# Substitutions in a minibinder against a Bradyrhizobium oxidoreductase

The target is an SDR family NAD(P)-dependent oxidoreductase from Bradyrhizobium.

Target sequence: MFVGVFLGMKHVLPVMLKQNKGSIINTASIAGLVGSPMIAVYSASKHAVIGLTKSAAWECTGTGVRVNCVCPGMIESRMLSTILQGRSGGNAPPPIEKIVDRIPARRLGLASEVASVVAFLASDEASYVSGSAYTVDGGRTAA

Starting binder sequence: QYELIKAIFEALLRRGNPPNVVLNLASDGDPDKVIYVTVNLDDDGRIVVIVMAIADDDDDDDDLRRFIDRVDDLAKDFARKVRELRSQ

This is the structural model for those sequences.
Amino acid sequence: MFVGVFLGMKHVLPVMLKQNKGSIINTASIAGLVGSPMIAVYSASKHAVIGLTKSAAWECTGTGVRVNCVCPGMIESRMLSTILQGRSGGNAPPPIEKIVDRIPARRLGLASEVASVVAFLASDEASYVSGSAYTVDGGRTAA
Amino acid sequence: QYELIKAIFEALLRRGNPPNVVLNLASDGDPDKVIYVTVNLDDDGRIVVIVMAIADDDDDDDDLRRFIDRVDDLAKDFARKVRELRSQ
Repeated sequence: MFVGVFLGMKHVLPVMLKQNKGSIINTASIAGLVGSPMIAVYSASKHAVIGLTKSAAWECTGTGVRVNCVCPGMIESRMLSTILQGRSGGNAPPPIEKIVDRIPARRLGLASEVASVVAFLASDEASYVSGSAYTVDGGRTAA
Repeated sequence: QYELIKAIFEALLRRGNPPNVVLNLASDGDPDKVIYVTVNLDDDGRIVVIVMAIADDDDDDDDLRRFIDRVDDLAKDFARKVRELRSQ
């Protein structure tokens, strides 16, 4: 996971530095900011993505290139709903209320809500934003 | 992952912020595969969208090939729509 992120940045950074502009947005997770039980390897990989983001942002010092990542929380998908029902093994899955009870926004996020932050980070409106681990998690990690 | 990529392209179009973006996205279900989407201008001002996958395992995976084909279709549609914006 994080090795692929490193290799990808290695391939694109020389091009962007010659153009003296660009925005790299890596996909991390809130699992990269806090500990997450049962997914230790995933969590470690996402922590590494955030570290790589910050290191790359420093390496772009004095250029027009910015490097950030997004840290999504729990995002609604048809795939997630199907997986949750299947994982219950014939028992009822946990109610959505129990899942979202730990999220201040009291709901899952949408892919479009993560995408809006990505589009902002890509834009010139984010010209002073670099090295950031930008959460899109409904406040889940604010505690 | 396909739906997130689609939503990102839609958001980029909505904001009018097309080129010089690199999205570094993990592929579905494989932690060592990464999808890169770049949007750039060539020397003639044409939009170039490049989709890459990087993997450290055997890449005879039909599911990965199908996913890349679907993302490539999204990228072609995005590139066309950006060109339409530039002509306004």

All structures and outcomes described here come from computational predictions evaluated at the interface, not from measurements.

## Leu23→Lys/Val34→Tyr

In the binder's strands, Leu23 grazes target Ile25 and Val118, and Val34 rests on target Gly4. The variant is disfavored by the calculation, so the starting design remains the parent sequence. No reliable binding arrangement emerges. A charge beside nonpolar residues, or a bulky ring against the target helix, could be responsible.

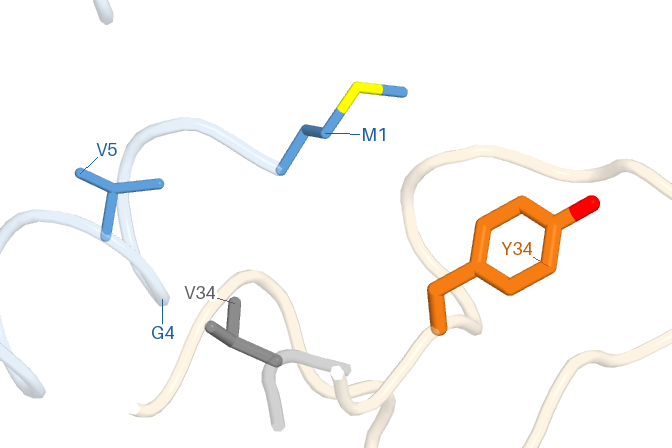
Val34→Tyr overlaid on the parent pose near target Met1, Gly4 and Val5, with the old side chain gray, the new one orange and target residues blue. Each close-up shows one of several predicted models, with close polar atoms joined by dashes; some don't hold up in repeat predictions, and the text doesn't count them.

## Ala11→Leu/Leu25→Ala

Ala11, in the binder's first helix, meets target Ala115, while binder Leu25 brushes target Thr27. The pair is expected to hurt greatly and is dropped. The binder's placement becomes uncertain, perhaps because leucine cannot fit where the helices approach closely.

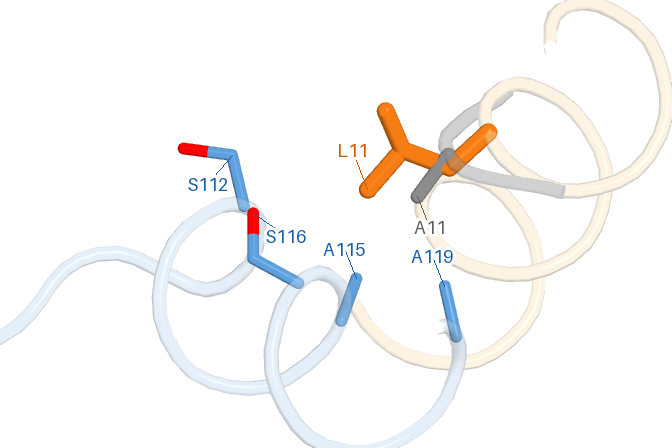
Ala11→Leu near target Ser112, Ala115, Ser116 and Ala119.

## Leu4→Lys/Ala7→Ser/Arg15→Lys

Along that binder helix, Leu4 contacts target Val114, and Ala7 target Ala111. Arg15 lies against target Ala119 and Phe120, hydrogen-bonds to Ser123 and forms a salt bridge with Glu125. Far inferior by the score, the variant is discarded. It docks unreliably, plausibly because polar groups replace nonpolar packing and lysine cannot reproduce arginine's bonding geometry.

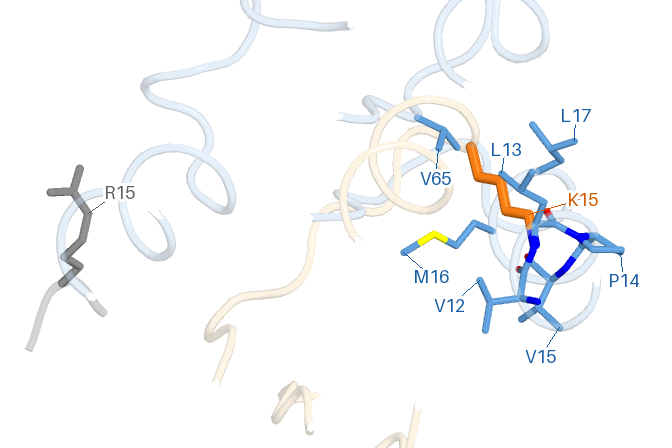
Arg15→Lys overlaid on the parent pose, with target Val12, Met16 and Val65 among the residues drawn.

## Asn20→Ala/Val21→Ala

In the binder's first strand, Asn20 touches target Lys21 and pairs with the backbone of Ser23, while Val21 contacts target Ala122. The calculation finds little difference, and the parent sequence stays. Ala20 keeps the backbone bond and Ala21 makes only faint contacts, suggesting that neither original side chain is essential.

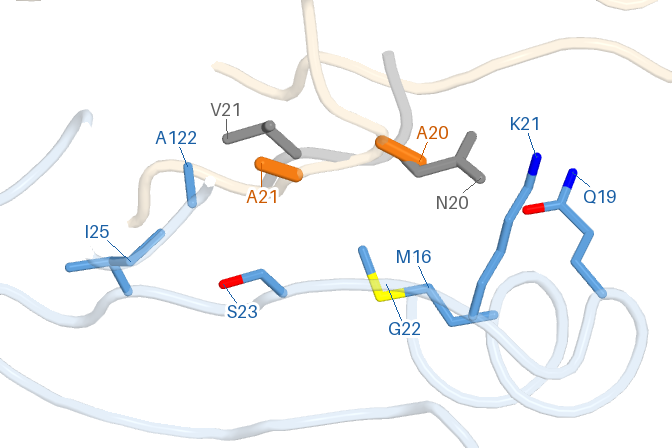
Asn20→Ala/Val21→Ala near target Lys21, Ser23 and Ala122.

## Leu4→Thr/Arg15→Glu/Val22→Ile/Leu25→Gln

Binder Leu4 meets target Val114, Arg15 pairs with target Glu125, and Leu25 skims target Thr27. Binder Val22 nestles among target Val12, Met16 and Ile24. The calculation disfavors the combination, which is set aside. No dependable complex is predicted. Repulsion between the new glutamate and target Glu125 is one possible cause.

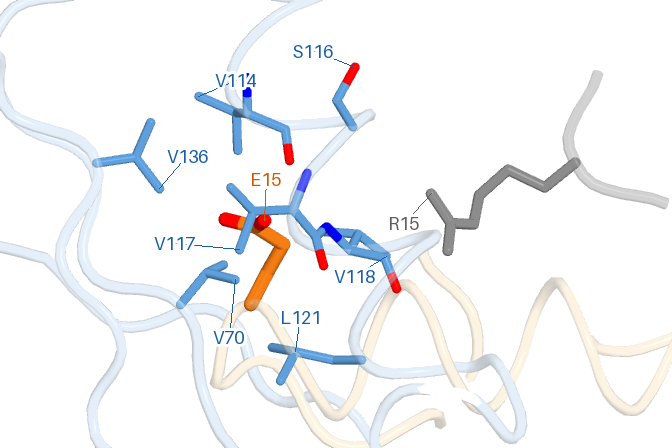
Arg15→Glu overlaid on the parent pose, with target Val114, Val118 and Leu121 among the residues drawn.

## Asn24→Ile/Asp32→Ala

Binder Asn24 hydrogen-bonds to target Asn26 and the Val5 backbone, and its own backbone pairs with target Ile25 and Thr27. Asp32, in a binder loop, just reaches target Met1. These substitutions are expected to help and enter the parent sequence.

The new isoleucine lies against target Met9 and Ile24 and keeps the backbone pairing with Ile25, although binder Val22 loses its contact with target Ile24. Ala32 has no consistent partner. Nonpolar burial at position 24 probably outweighs the lost hydrogen bonds, but neither substitution is tested alone.

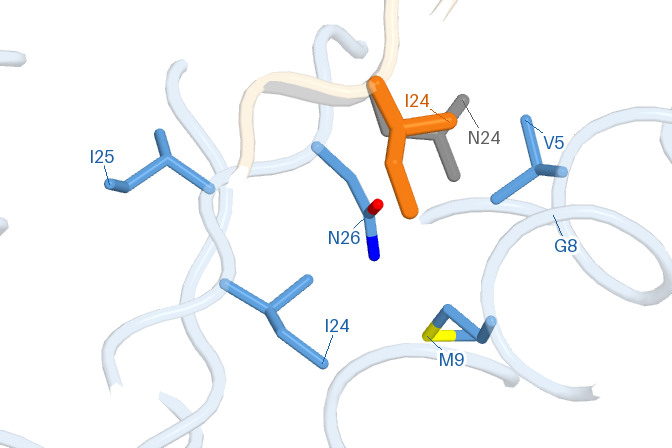
Asn24→Ile among target Val5, Gly8, Met9 and Ile24.

## Pro18→Phe/Asn20→Val

Binder loop residue Pro18 has no regular partner, and Asn20 now only skims target Gln19 and Lys21 through Ser23. The variant is about equal by the score and is not adopted. The binder shifts: the Phe18 backbone bonds to target Lys21, and Val20 meets target Ser123 and Ala122. Packing lost by binder Val21 and Val22 may offset these gains.

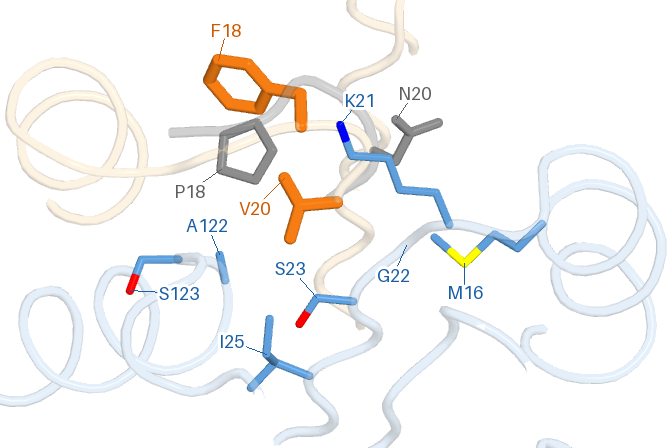
Pro18→Phe/Asn20→Val near target Lys21, Ser23 and Ala122.

## Leu25→Met/Tyr36→Val/Asn40→Arg

Binder Leu25 lightly touches target Thr27. On the second binder strand, Tyr36 covers target Gly8 and Asn40 hydrogen-bonds to target Gln19. Favored by the calculation, this variant becomes the parent sequence.

Met25 settles against target Thr27 and binder Val22 regains target Ile24, while Val36 and Arg40 make only glancing contacts. A closer fit of the first strand may explain the gain, though the individual contributions cannot be separated.

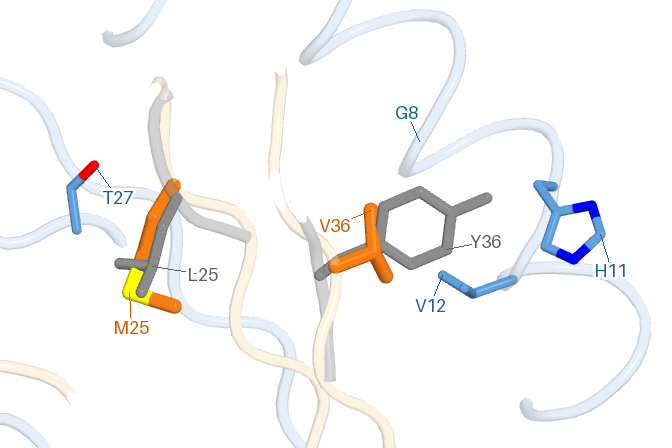
Leu25→Met/Tyr36→Val with target Gly8, His11, Val12 and Thr27.

## Glu3→Ile/Leu4→Met/Ala7→Phe/Met52→Tyr

Binder Glu3 forms a salt bridge with target Arg78, while Leu4, Ala7 and Met52 contact target Val114, Ala111 and His11, respectively. The set is expected to hurt and is left behind. Met4 adds target Ala111, Phe7 adds Ser112 and Tyr52 retains His11, but the salt bridge disappears and binder Ala11 leaves target Ala115. The bulkier residues may prop the helices apart.

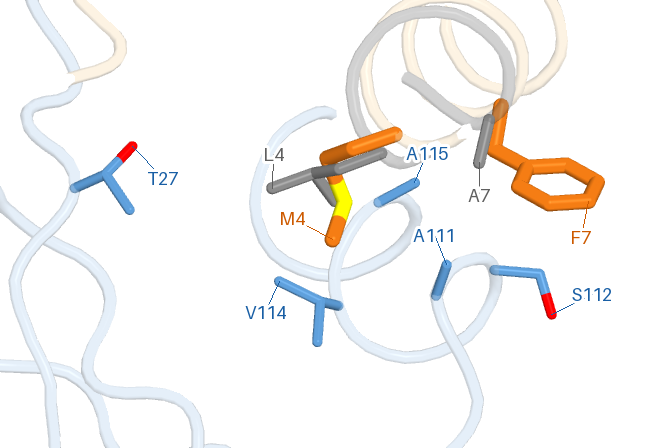
Leu4→Met/Ala7→Phe near target Ala111, Ser112 and Val114.

## Leu4→Tyr/Ala11→Val/Val22→Lys/Ile54→Leu

Binder Leu4, Ala11 and Ile54 rest on target Val114, Ala115 and Leu7, respectively, and Val22 occupies the patch around target Met16. The calculation strongly disfavors the variant, and the parent sequence stands. No trustworthy placement results. Burying lysine's charge and crowding the helix contact are both likely liabilities.

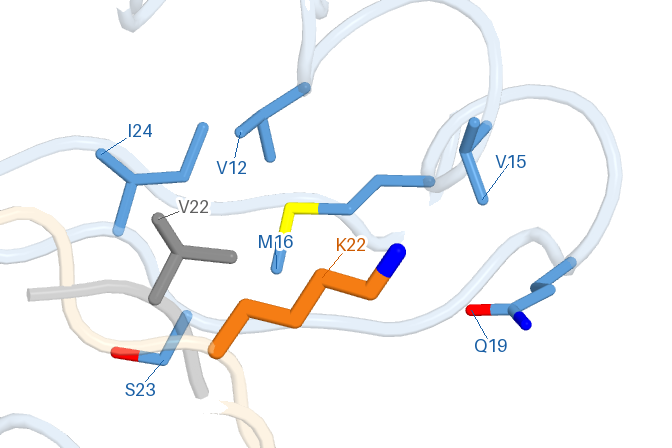
Val22→Lys near target Val12, Met16 and Ile24.

## Val36→Leu/Arg40→Val

Binder Val36 grazes target Gly8 and Val12, and Arg40 brushes target Val15 and Gln19. This pair is inferior by the score and is not kept. Leu36 and Val40 sit more snugly on target Gly8 and Val15, yet binder Ala7, Arg15 and Leu23 lose packing elsewhere. Tightening one side of the interface may loosen the other.

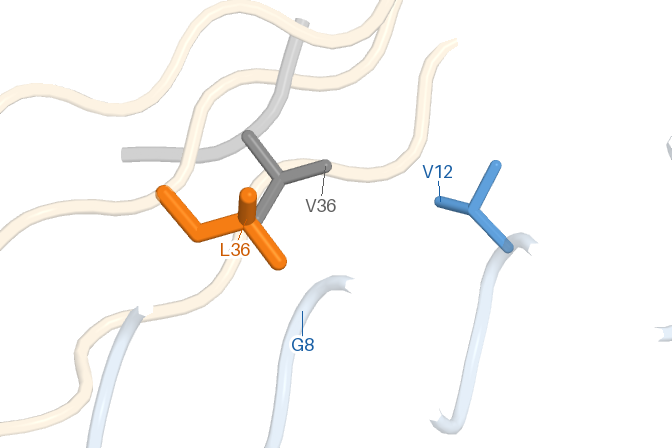
Val36→Leu beside target Gly8 and Val12.

## Ile24→Met/Met25→Glu

Binder Ile24 now contacts target Val5, Gly8, Met9, Ile24 and Asn26, and Met25 leans on target Thr27. Expected to hurt, the substitutions are dropped. Backbone pairing survives and Glu25 hydrogen-bonds to target Thr27, but Met24 loses target Val5 and Ile24, and binder Val22 also loses the latter. Branched isoleucine may fill this site better than flexible methionine.

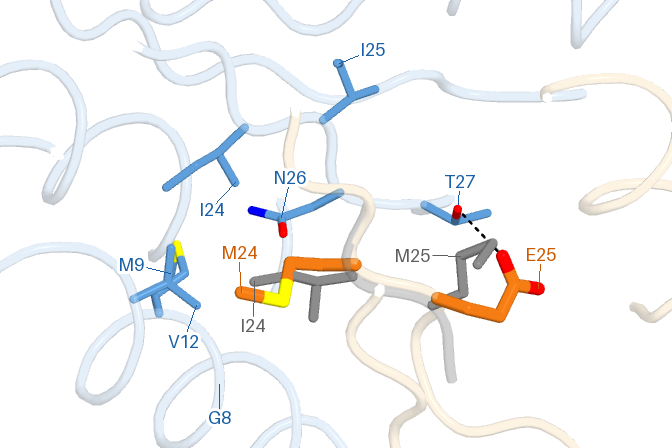
Ile24→Met/Met25→Glu near target Gly8, Met9, Asn26 and Thr27.

## Leu23→Val/Val34→Ala/Ile50→Thr/Asp56→Pro

Binder Leu23 lies against target Ile25, and Val34 against target Gly4. Binder Ile50 and Asp56 make no persistent contact. The variant is superior by the score, and all its substitutions are carried forward.

Val23 touches the target only lightly, and Ala34 stays on Gly4. Binder Pro31 gains a backbone hydrogen bond with target Gly4 and a contact with Ser45, while binder Ile54 reaches target Gly8. Because glycine lacks a side chain, a small residue opposite may let the backbones approach, although Ala34 cannot be credited alone.

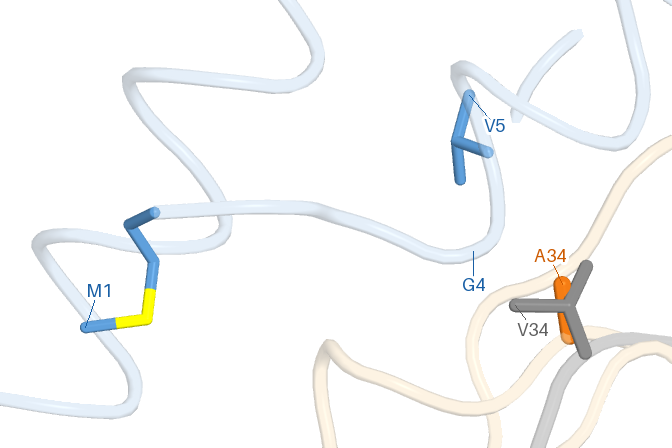
Val34→Ala near target Met1, Gly4 and Val5.

## Ala7→Phe/Ala11→Tyr/Val23→Glu/Ala32→Trp

Binder Ala7 and Ala11 meet target Ala111 and Ala115. Val23 skims target Ile25 and Val118, and Ala32 target Phe2 and Gly4. The combination is heavily disfavored by the calculation and is discarded. Its binding mode is unresolved, possibly because aromatic rings overfill tight spaces and glutamate faces nonpolar surroundings.

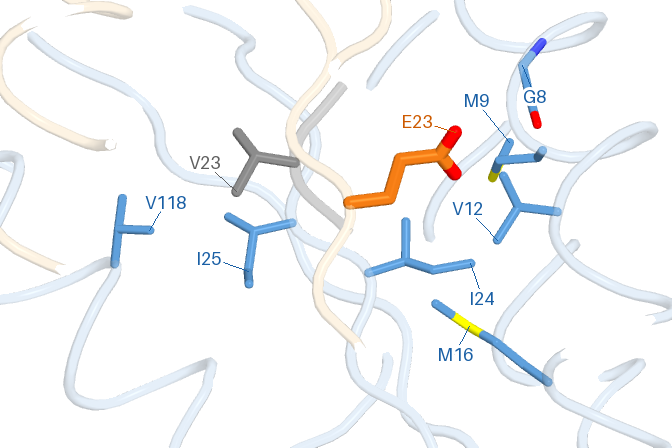
Val23→Glu with target Ile24, Ile25 and Val118.

## Ile8→Thr/Leu12→Arg/Val21→Ala

Binder Ile8 covers target Ala115 and Val118, while Leu12 and Val21 contact target Ala119 and Ala122, respectively. The changes are expected to hurt severely, leaving the parent sequence in place. The binder cannot be positioned with confidence. Since Val21→Ala is tolerated in an earlier variant, the polar substitutions on the helix's nonpolar face are the likelier cause.

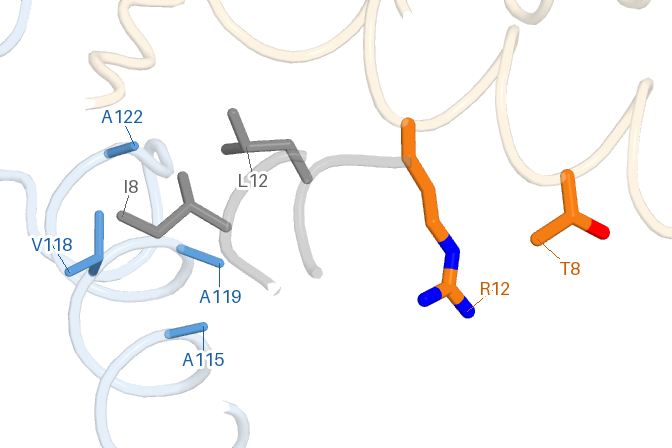
Ile8→Thr/Leu12→Arg overlaid on the parent pose near target Ala115, Val118 and Ala119.

## Pro18→Phe/Ala26→Gly

Binder Pro18 now just reaches target Asp124, and Ala26, in the first strand, grazes target Val5, Thr27 and Lys46. The calculation favors the pair, and both are kept. Phe18 finds no lasting partner and Gly26 retains the same faint contacts, so the contacts do not explain the gain.

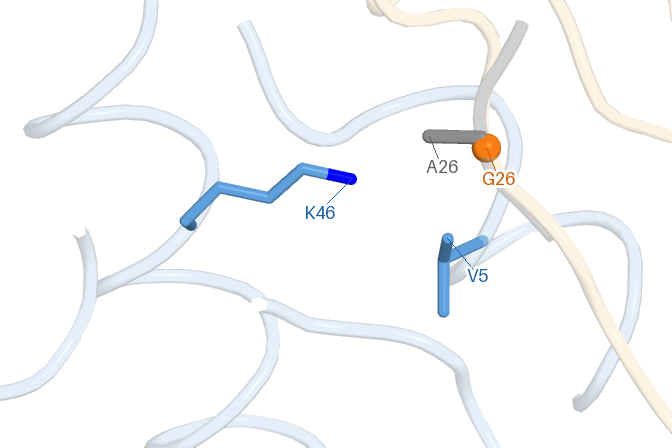
Ala26→Gly near target Val5 and Lys46.

## The resulting design

This last variant is the best overall, far superior to the start by the score, with a confidently predicted interface.

Final binder sequence: QYELIKAIFEALLRRGNFPNVVVIMGSDGDPAKAIVVTVRLDDDGRIVVTVMAIAPDDDDDDDLRRFIDRVDDLAKDFARKVRELRSQ

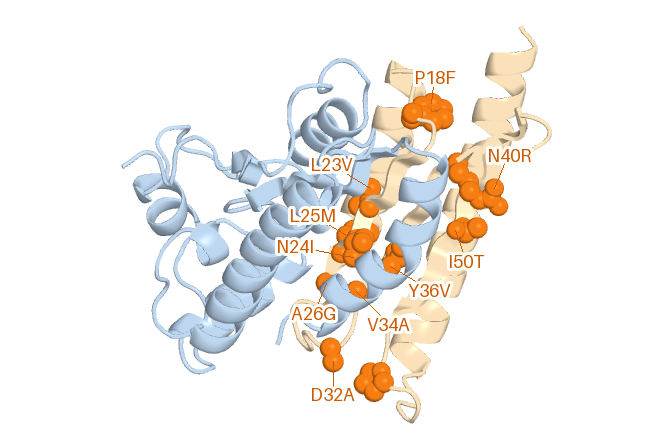
The final complex, with the target pale blue, the binder pale orange and side chains that differ from the start as orange spheres.

## What the predictions favor

The predictions favor a binder strand whose backbone, at positions 20, 22 and 24, pairs with target Ser23, Ile25 and Thr27. Branched nonpolar side chains suit positions 22 and 24, with valine against target Val12 and Met16 and isoleucine against target Val5 and Met9. Binder Met25 covers target Thr27, while positions 20 and 21 tolerate alanine.

On the binder helix, the favored pattern is aliphatic Leu4, Ile8 and Leu12, small Ala7 and Ala11, and Arg15 reaching target Ser123 and Glu125. Opposite target Gly4 and Gly8, compact binder residues Ala34 and Val36 accompany close contacts from Pro31 and Ile54.

The predictions argue against bulk at binder positions 7, 11 and 34, charge at 4, 12, 22 or 23, and replacement of Arg15. Each of these preferences is inferred from substitutions made in combination.